# Shaping a nanobody against a HIRAN domain-containing protein

The surface this nanobody covers is a largely nonpolar stretch of beta strands and neighboring loops on its target, a HIRAN domain-containing protein from Bacillota.

Target sequence: MEKNSFVTITGANHYYGVKPFEVGRIIKLVKEPDNEYDMDAIRAALPYIGKIGYVANSVNTVIMGTMSAGRVYNRFGDTAHAKIMFITHAGVICELMLR

Starting nanobody: EVQLAESGGGLVEPGGSLRLSCAASGRNFRLIIMGWGRQAPGKQRELVATITDGGTTNYVDSVKGRFTISRDNAKNTVYLQMNSLKPEDTAVYYCNAVVRFPNGRWRLSWGQGTQVTVSS

Computed backbone of the complex, before any changes:
């Protein structure tokens, strides 16, 4: 079976919290190669409201069983879509929608 | 570590029903969210239903009104009652759980899957 990639969206409290996240909703992932804090930065975004968080990239934010931003970085070009699977206060787990 | 074991899959005629079960076992864990995903041949895995430890449920639109998720916290078990089954429900159904451990770590875990086939 083809393995699917799951990621953790973190940092939502810096934006809108978990309010814009609904199970099954499709979000956009956008690489930020010029990010000052993380060369592997991938922002999560929704239409109209913009940035809602980032793909987790540290041992303290990545939920075990999901992949870090660094591990998924080369799986897609500048952008990808992801489906929200699980919403928790520790992070929002999404499945990458790779063709 | 947490292990998930599914049961209840099988062959059923269109319009029929099946009930899936998934028991979680292991030591020193708390089940925050339990759920079901499915994967049809040649397709990407999709979420089907989730249920939180407080009983809040979510369903993918294609199963709303036909499938019901429930959980028995005393048994660490999640159920999926599938009614009015259609051929497009044919898939391997996977149990999943978001688990919290005493050390503050969180884990997404998956079961091995159980086959559901809906066919005339």
């Amino acid at each position: 079976m083809e393995k699917n990639s799951f990621v953790t969206i973190t940092g939502a409290n810096h934006y809108y919290g978990v309010k814009p996240f609904e199970v099954g909703r499709i979000i956009k992932l956008v690489k930020e190669p010029d990010n000052e804090y993380d060369m592997d930065a991938i922002r999560a975004a929704l239409p109209y409201i913009g940035k809602i968080g980032y793909v987790a990239n540290s041992v303290n934010t990545v939920i075990m069983g999901t992949m870090s931003a660094g591990r998924v970085y080369n799986r897609f070009g500048d952008t990808a879509h992801a489906k929200i699977m699980f919403i928790t206060h520790a992070g929002v787990i999404c499945e990458l929608m790779l063709r | 570590e947490v292990q998930l074991a599914e049961s209840g899959g099988g062959l059923v005629e269109p319009g029929g029903s099946l009930r899936l079960s998934c028991a979680a076992s292991g030591r020193n864990f708390r089940l925050i969210i339990m759920g079901w995903g499915r994967q049809a041949p040649g397709k990407q895995r999709e979420l089907v239903a989730t249920i939180t430890d407080g009983g809040t449920t979510n369903y993918v639109d294609s199963v709303k009104g036909r499938f019901t998720i429930s959980r028995d916290n005393a048994k660490n078990t999640v159920y999926l009652q599938m009614n009015s089954l259609k051929p497009e429900d044919t898939a391997v159904y996977y149990c999943n759980a978001v688990v919290r451990f005493p050390n503050g770590r969180w884990r997404l875990s998956w079961g091995q899957g159980t086959q559901v086939t809906v066919s005339s």

The target's strands supply F6, M85, F86, T88 and I93, and its loops add V23, I63 and M64. Numbering runs sequentially along each chain, without an antibody scheme, and residues belong to the binder unless marked as the target's. All structures and changes in binding described here come from computation, and none is measured. Each step modifies the baseline, meaning the best design so far, and is compared with it.

## 1. I32K/I33N

Both replacements lie in CDR1, where I33 rests against target F86 and I32 has no stable contact. Predicted binding is improved, and the pair enters the baseline.

N33 still meets target F86, while K32 stays free. Elsewhere, R45, V98 and L108 gain contacts with target F6, T88 and T66, respectively. A more polar CDR1 may let the binder settle differently, though neither replacement can be credited alone.

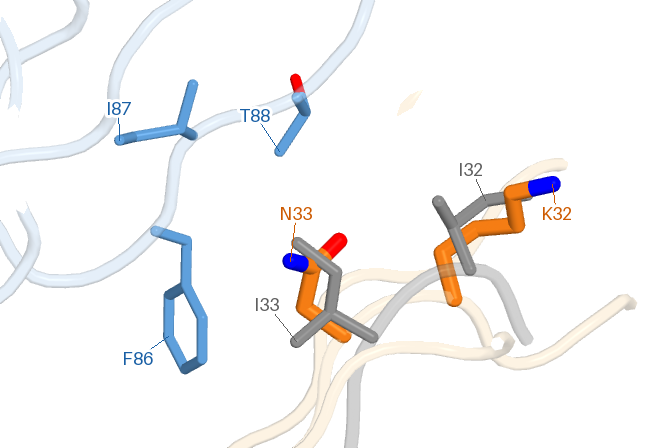
I32K/I33N near target F86, I87 and T88, with old side chains in gray, new ones in orange and target residues in blue. Only one of the repeated predictions is pictured each time, with dashes for its possible hydrogen bonds; some don't hold up in repeat predictions, and the text doesn't count them.

## 2. V98W/L108F

In CDR3, V98 touches target F86, T88 and I93. L108 lies against target F6, T66, F86 and I93 and shares a backbone hydrogen bond with target M64. Computed binding goes down sharply.

The model cannot place this variant reliably. Two enlarged side chains facing the same patch probably overcrowd it.

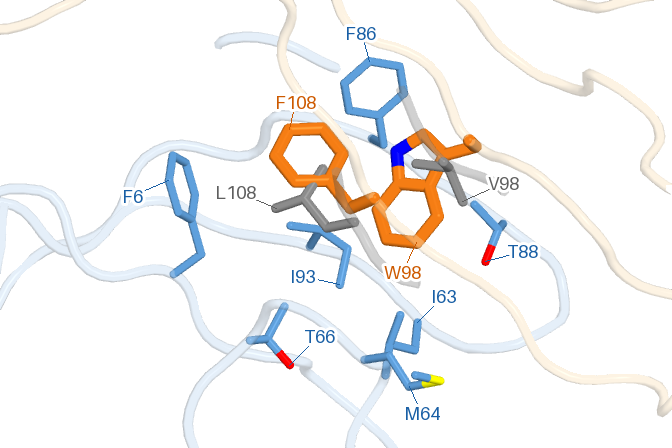
V98W/L108F beside target F6, M64, F86, T88 and I93.

## 3. G35N/N58T/R105Y

G35 in CDR1 grazes target F86, N58 in CDR2 meets target V23, and R105 in CDR3 lies against target M64. The variant comes out behind in the prediction.

N35 now presses on target F86, but T58 and Y105 hold no lasting contacts. R45, T50 and W110 also lose target F6, F86 and M85, respectively. The added packing apparently fails to repay these losses.

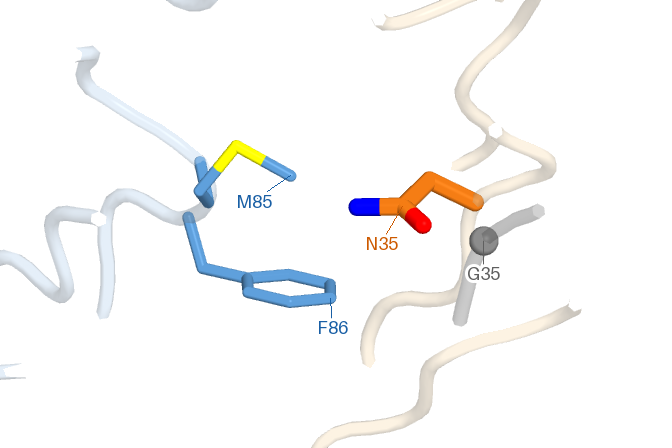
G35N next to target M85 and F86.

## 4. N33L/T50I/R107D

N33 and the CDR2 residue T50 both touch target F86, while R107 in CDR3 rests on target M64. This combination is strongly disfavored by the calculation.

No dependable complex emerges. One possible cost is that aspartate lacks the long aliphatic stem that arginine can lay against methionine, but the other replacements could matter as much.

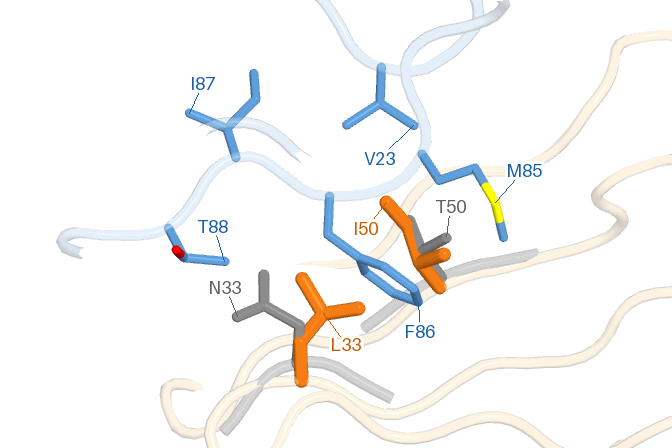
N33L/T50I overlaid on the baseline pose, near target V23, M85 and F86.

## 5. D53E/N96L/R107L

D53 in CDR2 has no regular partner. In CDR3, N96 contacts target F86 and R107 contacts target M64. Computed binding goes up, and all three replacements are carried forward.

Both leucines keep their predecessors' partners, E53 remains unengaged, and W110 loses target M85. The gain plausibly reflects better-matched chemistry, since leucine can cover a phenyl ring or a methionine without burying a polar group.

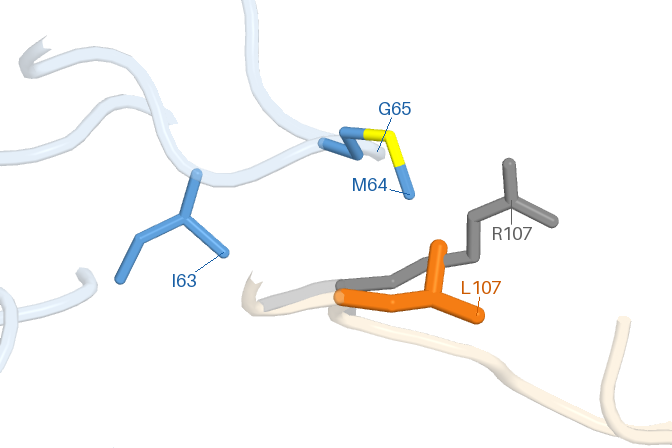
R107L alongside target I63, M64 and G65.

## 6. M34F/T50L/V98D

M34 in CDR1 only brushes target F86. T50 sits against that ring, as does V98, which also reaches target T88 and I93. Predicted binding is greatly reduced.

The binder's position becomes uncertain. Aspartate at 98 is a natural suspect, because stripping water from a charge to bury it in a nonpolar patch is costly.

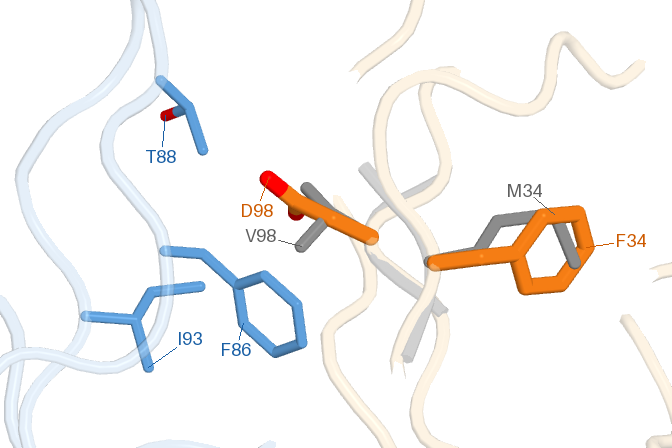
M34F/V98D superimposed on the baseline pose, with target F86, T88 and I93.

## 7. N58A/L96F/V98T

N58 meets target V23, while L96 and V98 both lean on target F86. By the model, this variant is much less likely to bind.

There is no trustworthy arrangement from which to read contacts. A ring at 96 may crowd the site, and threonine at 98 keeps valine's shape but puts a hydroxyl where a methyl group was.

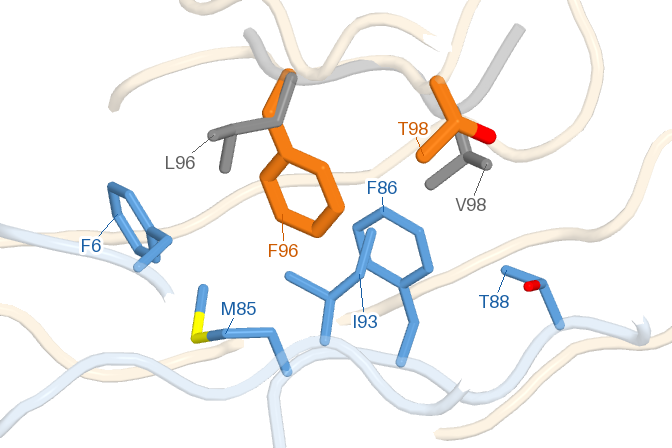
L96F/V98T facing target F6, M85, F86 and I93.

## 8. N33H/T50Y/L107F

In the current baseline, N33 touches target F86 and also hydrogen bonds to the backbone of target I87. T50 contacts target F86, and L107 target M64. The design falls far behind in the prediction.

All three new rings keep those packing partners, Y50 adds target V23, and Q39 reaches target E2. However, H33 lacks the hydrogen bond, and V98 loses target T88. The extra bulk may buy peripheral contacts at the expense of the central fit.

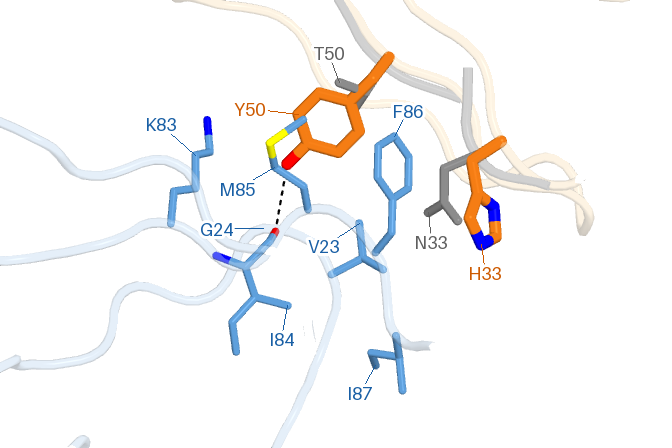
N33H/T50Y near target V23, F86 and I87, with the old binder overlaid on the new pose.

## 9. N33D/T50A/L96M

All three original residues touch target F86, with N33 also bonding to target I87. Computed binding drops steeply.

Each new residue still reaches target F86, and M96 adds target M85. The bond to target I87 disappears, however, and framework R45 loses both target F6 and a salt bridge to target E95. Aspartate cannot donate a side-chain hydrogen bond as asparagine does, which may explain part of the drop.

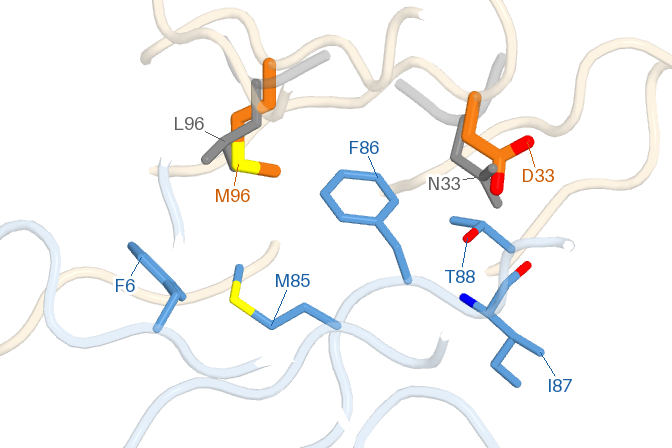
N33D/L96M around target M85, F86 and I87.

## 10. L96V/L108S

L96 lies on target F86, and L108 spans target F6, T66, F86 and I93. The calculation heavily disfavors the pair.

It finds no convincing placement for the binder. Both side chains shrink and one turns polar, probably leaving the hydrophobic patch poorly covered.

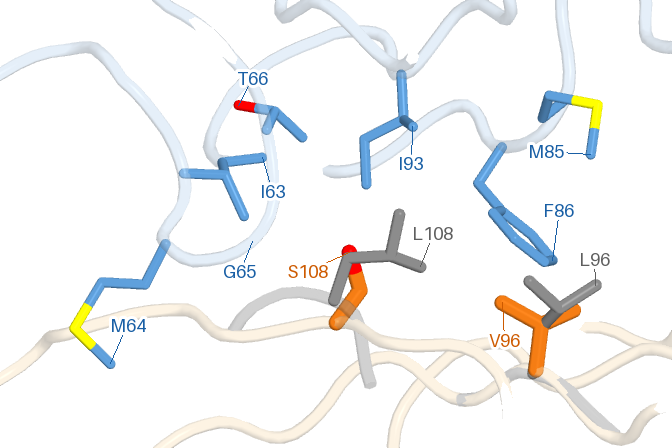
L96V/L108S laid onto the baseline pose, beside target M64, T66, F86 and I93.

## 11. V98I/L107V/L108Y

V98 and L108 share target F86 and I93, while L107 covers target M64. Predicted binding is reduced by a wide margin.

The modelled complex is too uncertain to show why. Isoleucine and tyrosine may compete for space, much as suspected in step 2, and the tyrosine hydroxyl may lack a partner.

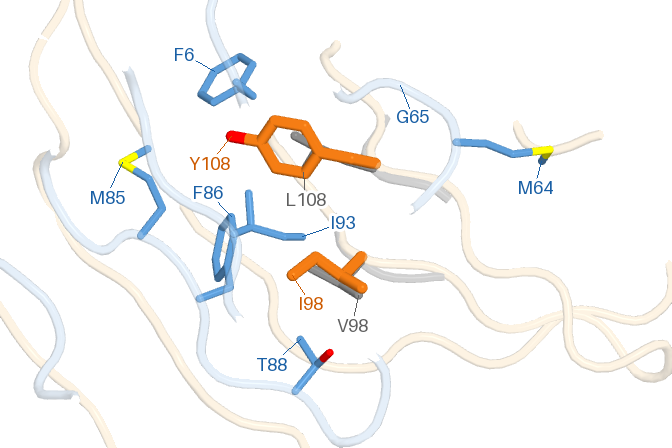
V98I/L108Y placed on the baseline pose, with target F6, F86, T88 and I93.

## 12. G35S/L107M/L108S

G35 skims target F86, L107 touches target M64, and L108 occupies the patch around target F6 and I93. This variant comes out well behind in the prediction.

Again no reliable structure results. L108S is shared with step 10, which strengthens the inference that this position needs a substantial nonpolar side chain.

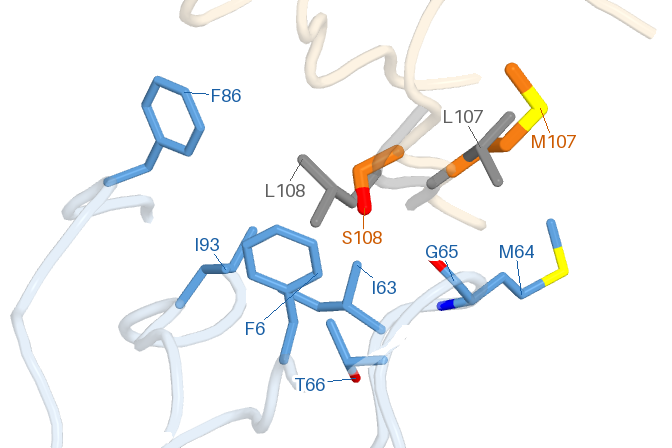
L107M/L108S overlaid on the baseline pose, near target F6, M64, F86 and I93.

## 13. L96Y/V98P/L108F

These three CDR3 residues converge on target F86, and the backbone of L108 bonds to target M64. The model rates binding much less likely.

The binder shifts. Y96 and F108 still touch target F86, but P98 disengages, and F108 lacks both the backbone bond and the contact with target T66. The N33 hydrogen bond and R45 salt bridge also vanish. Proline's rigid backbone, combined with two new rings, may distort the loop.

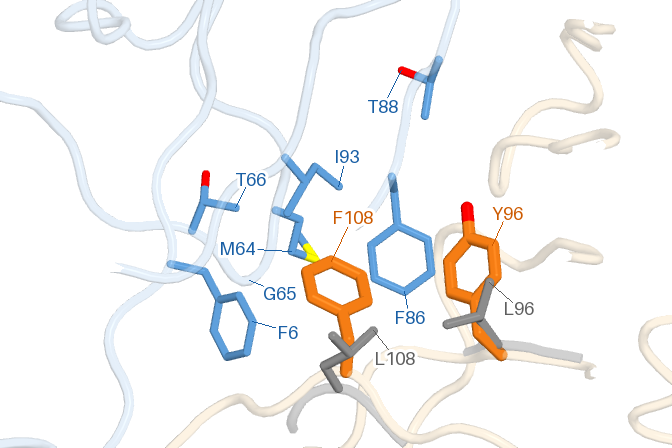
L96Y/L108F by target F6, M64, F86 and I93, with the old binder superimposed on the new pose.

## 14. N33W/F101L/L107D

N33 engages target F86 and I87. L107 rests on target M64, which F101 in CDR3 only just reaches. Computed binding falls a long way.

With no credible complex, the cause stays open. Tryptophan may be too large at 33, and aspartate at 107, as in step 4, seems a poor neighbor for methionine.

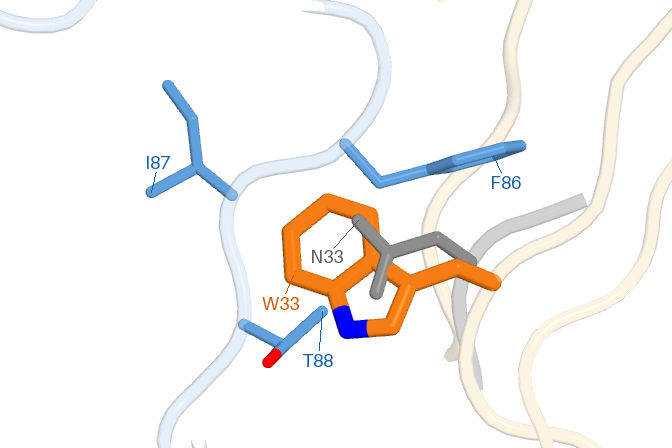
N33W beside target F86, I87 and T88.

## 15. T50M/L96M/V98W

T50, L96 and V98 all border target F86. The calculation disfavors this set by a large margin.

The binding position is unresolved. Every replacement lengthens a side chain around the same ring, so crowding is plausible, particularly from the tryptophan also present in step 2.

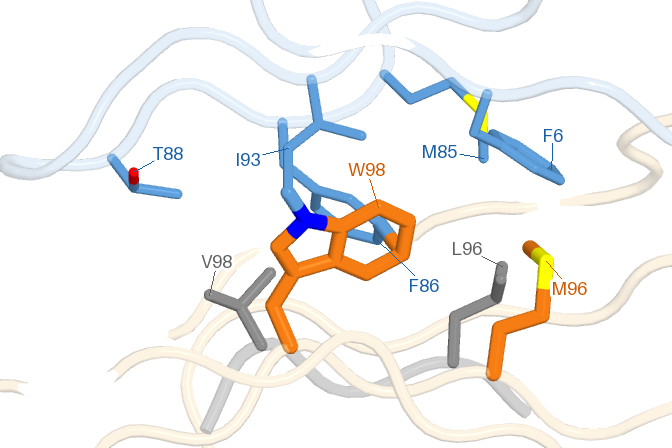
L96M/V98W near target M85, F86, T88 and I93.

## 16. E53S/L96N/F101L

E53 has no persistent contact, L96 sits on target F86, and F101 lightly touches target M64. Predicted binding is sharply reduced.

The new residues make much the same contacts, but N33 loses its hydrogen bond, R45 loses target F6, and W106 loses target T88. Restoring the polar asparagine at 96 may loosen the surrounding interface.

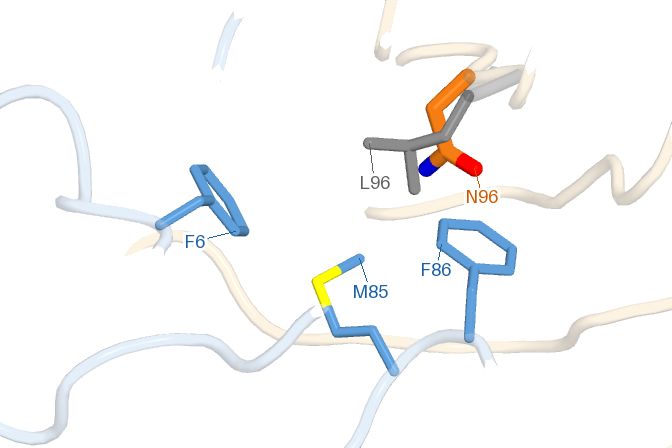
L96N with target F6, M85 and F86.

## 17. N28D/K32I/L96N

N28 and K32 in CDR1 make no consistent contact, whereas L96 meets target F86. The variant lands far behind the baseline in the prediction.

D28 and I32 stay free, N96 keeps target F86, and W110 gains target M85, but the N33 hydrogen bond is lost again. Steps 16 and 17 share only L96N, suggesting that leucine matters here, although neither isolates it.

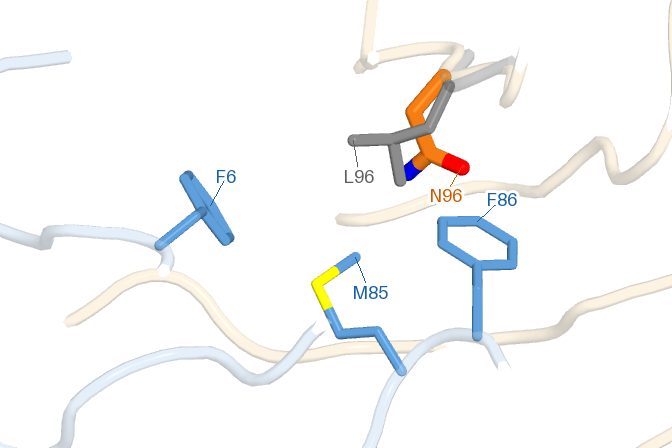
L96N against target F86, with target F6 and M85 also drawn.

## 18. N33T/L107I

N33 touches target F86 and bonds to target I87, while L107 lies against target M64. Computed binding goes down greatly.

These modest replacements leave the model without a settled complex, so contacts offer no explanation. Both introduce branching next to the backbone, which may fit poorly, and threonine may be too short to preserve the hydrogen bond.

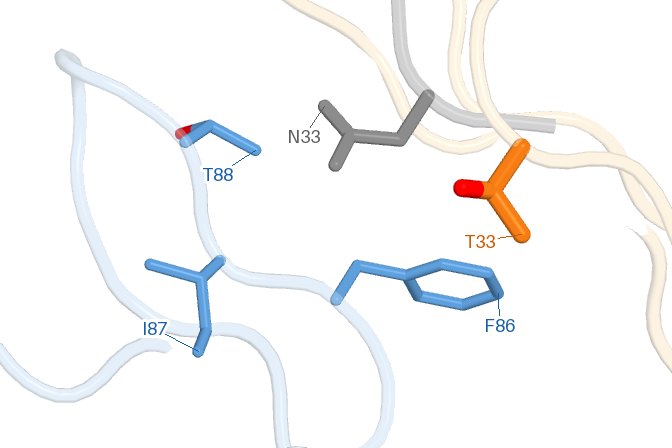
N33T next to target F86, I87 and T88.

## 19. W106Y/L107A/L108F

In CDR3, W106 covers target I63, T88, H89 and A90, L107 touches target M64, and L108 contacts target F6, T66, F86 and I93. Residues 106 and 108 both form backbone hydrogen bonds with target M64. The variant is favored by the calculation and becomes the baseline.

The new residues keep both bonds and all those partners except target H89. Q39 gains a hydrogen bond to target E2, and R45 now lies against target E95 instead of target F6, while N33 loses its bond to target I87. Phenylalanine may fill the patch more fully than leucine. Its poor predicted results in steps 2 and 13 came with replacements of V98, so it may need that valine beside it.

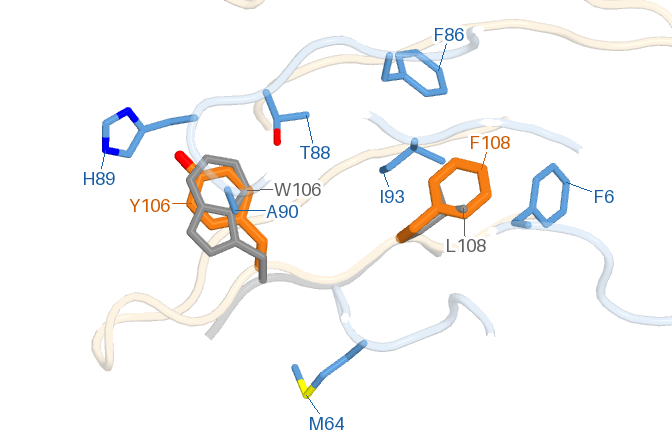
W106Y/L108F among target F6, M64, F86, H89, A90 and I93.

## The resulting design

The best design overall comes from step 19, and its predicted binding is greatly improved over the start.

Final sequence: EVQLAESGGGLVEPGGSLRLSCAASGRNFRLKNMGWGRQAPGKQRELVATITEGGTTNYVDSVKGRFTISRDNAKNTVYLQMNSLKPEDTAVYYCLAVVRFPNGRYAFSWGQGTQVTVSS

It carries I32K/I33N/D53E/N96L/W106Y/R107A/L108F, and its interface is modelled with confidence.

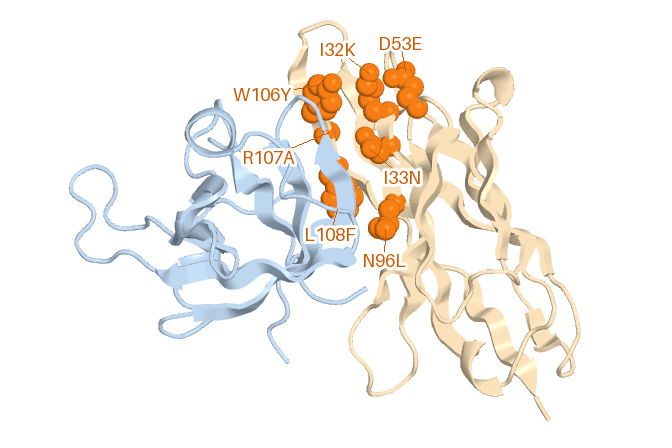
The whole final complex, with the target in pale blue, the binder in pale orange and side chains that differ from the start as orange spheres.

## What this target wants from a binder

The predictions favor a close-fitting collar around target F86: asparagine at 33, threonine at 50, leucine at 96 and valine at 98. Every variant that replaces T50 or V98 is strongly disfavored, though replacements always come in groups, so single-position preferences remain inferences. The N33 hydrogen bond appears dispensable, since the final design lacks it.

They also favor a CDR3 whose backbone pairs with target M64 through positions 106 and 108. An aromatic residue suits 106, and leucine or phenylalanine suits 108, over target F6, F86 and I93. Position 107 can be as small as alanine. At the rim, framework Q39 and R45 offer polar partners to target E2 and E95.

By the model, the things to avoid are extra bulk at several positions around target F86, aspartate against target F86 or M64, a small polar residue at 108, and changes that pull the CDR3 backbone away from target M64.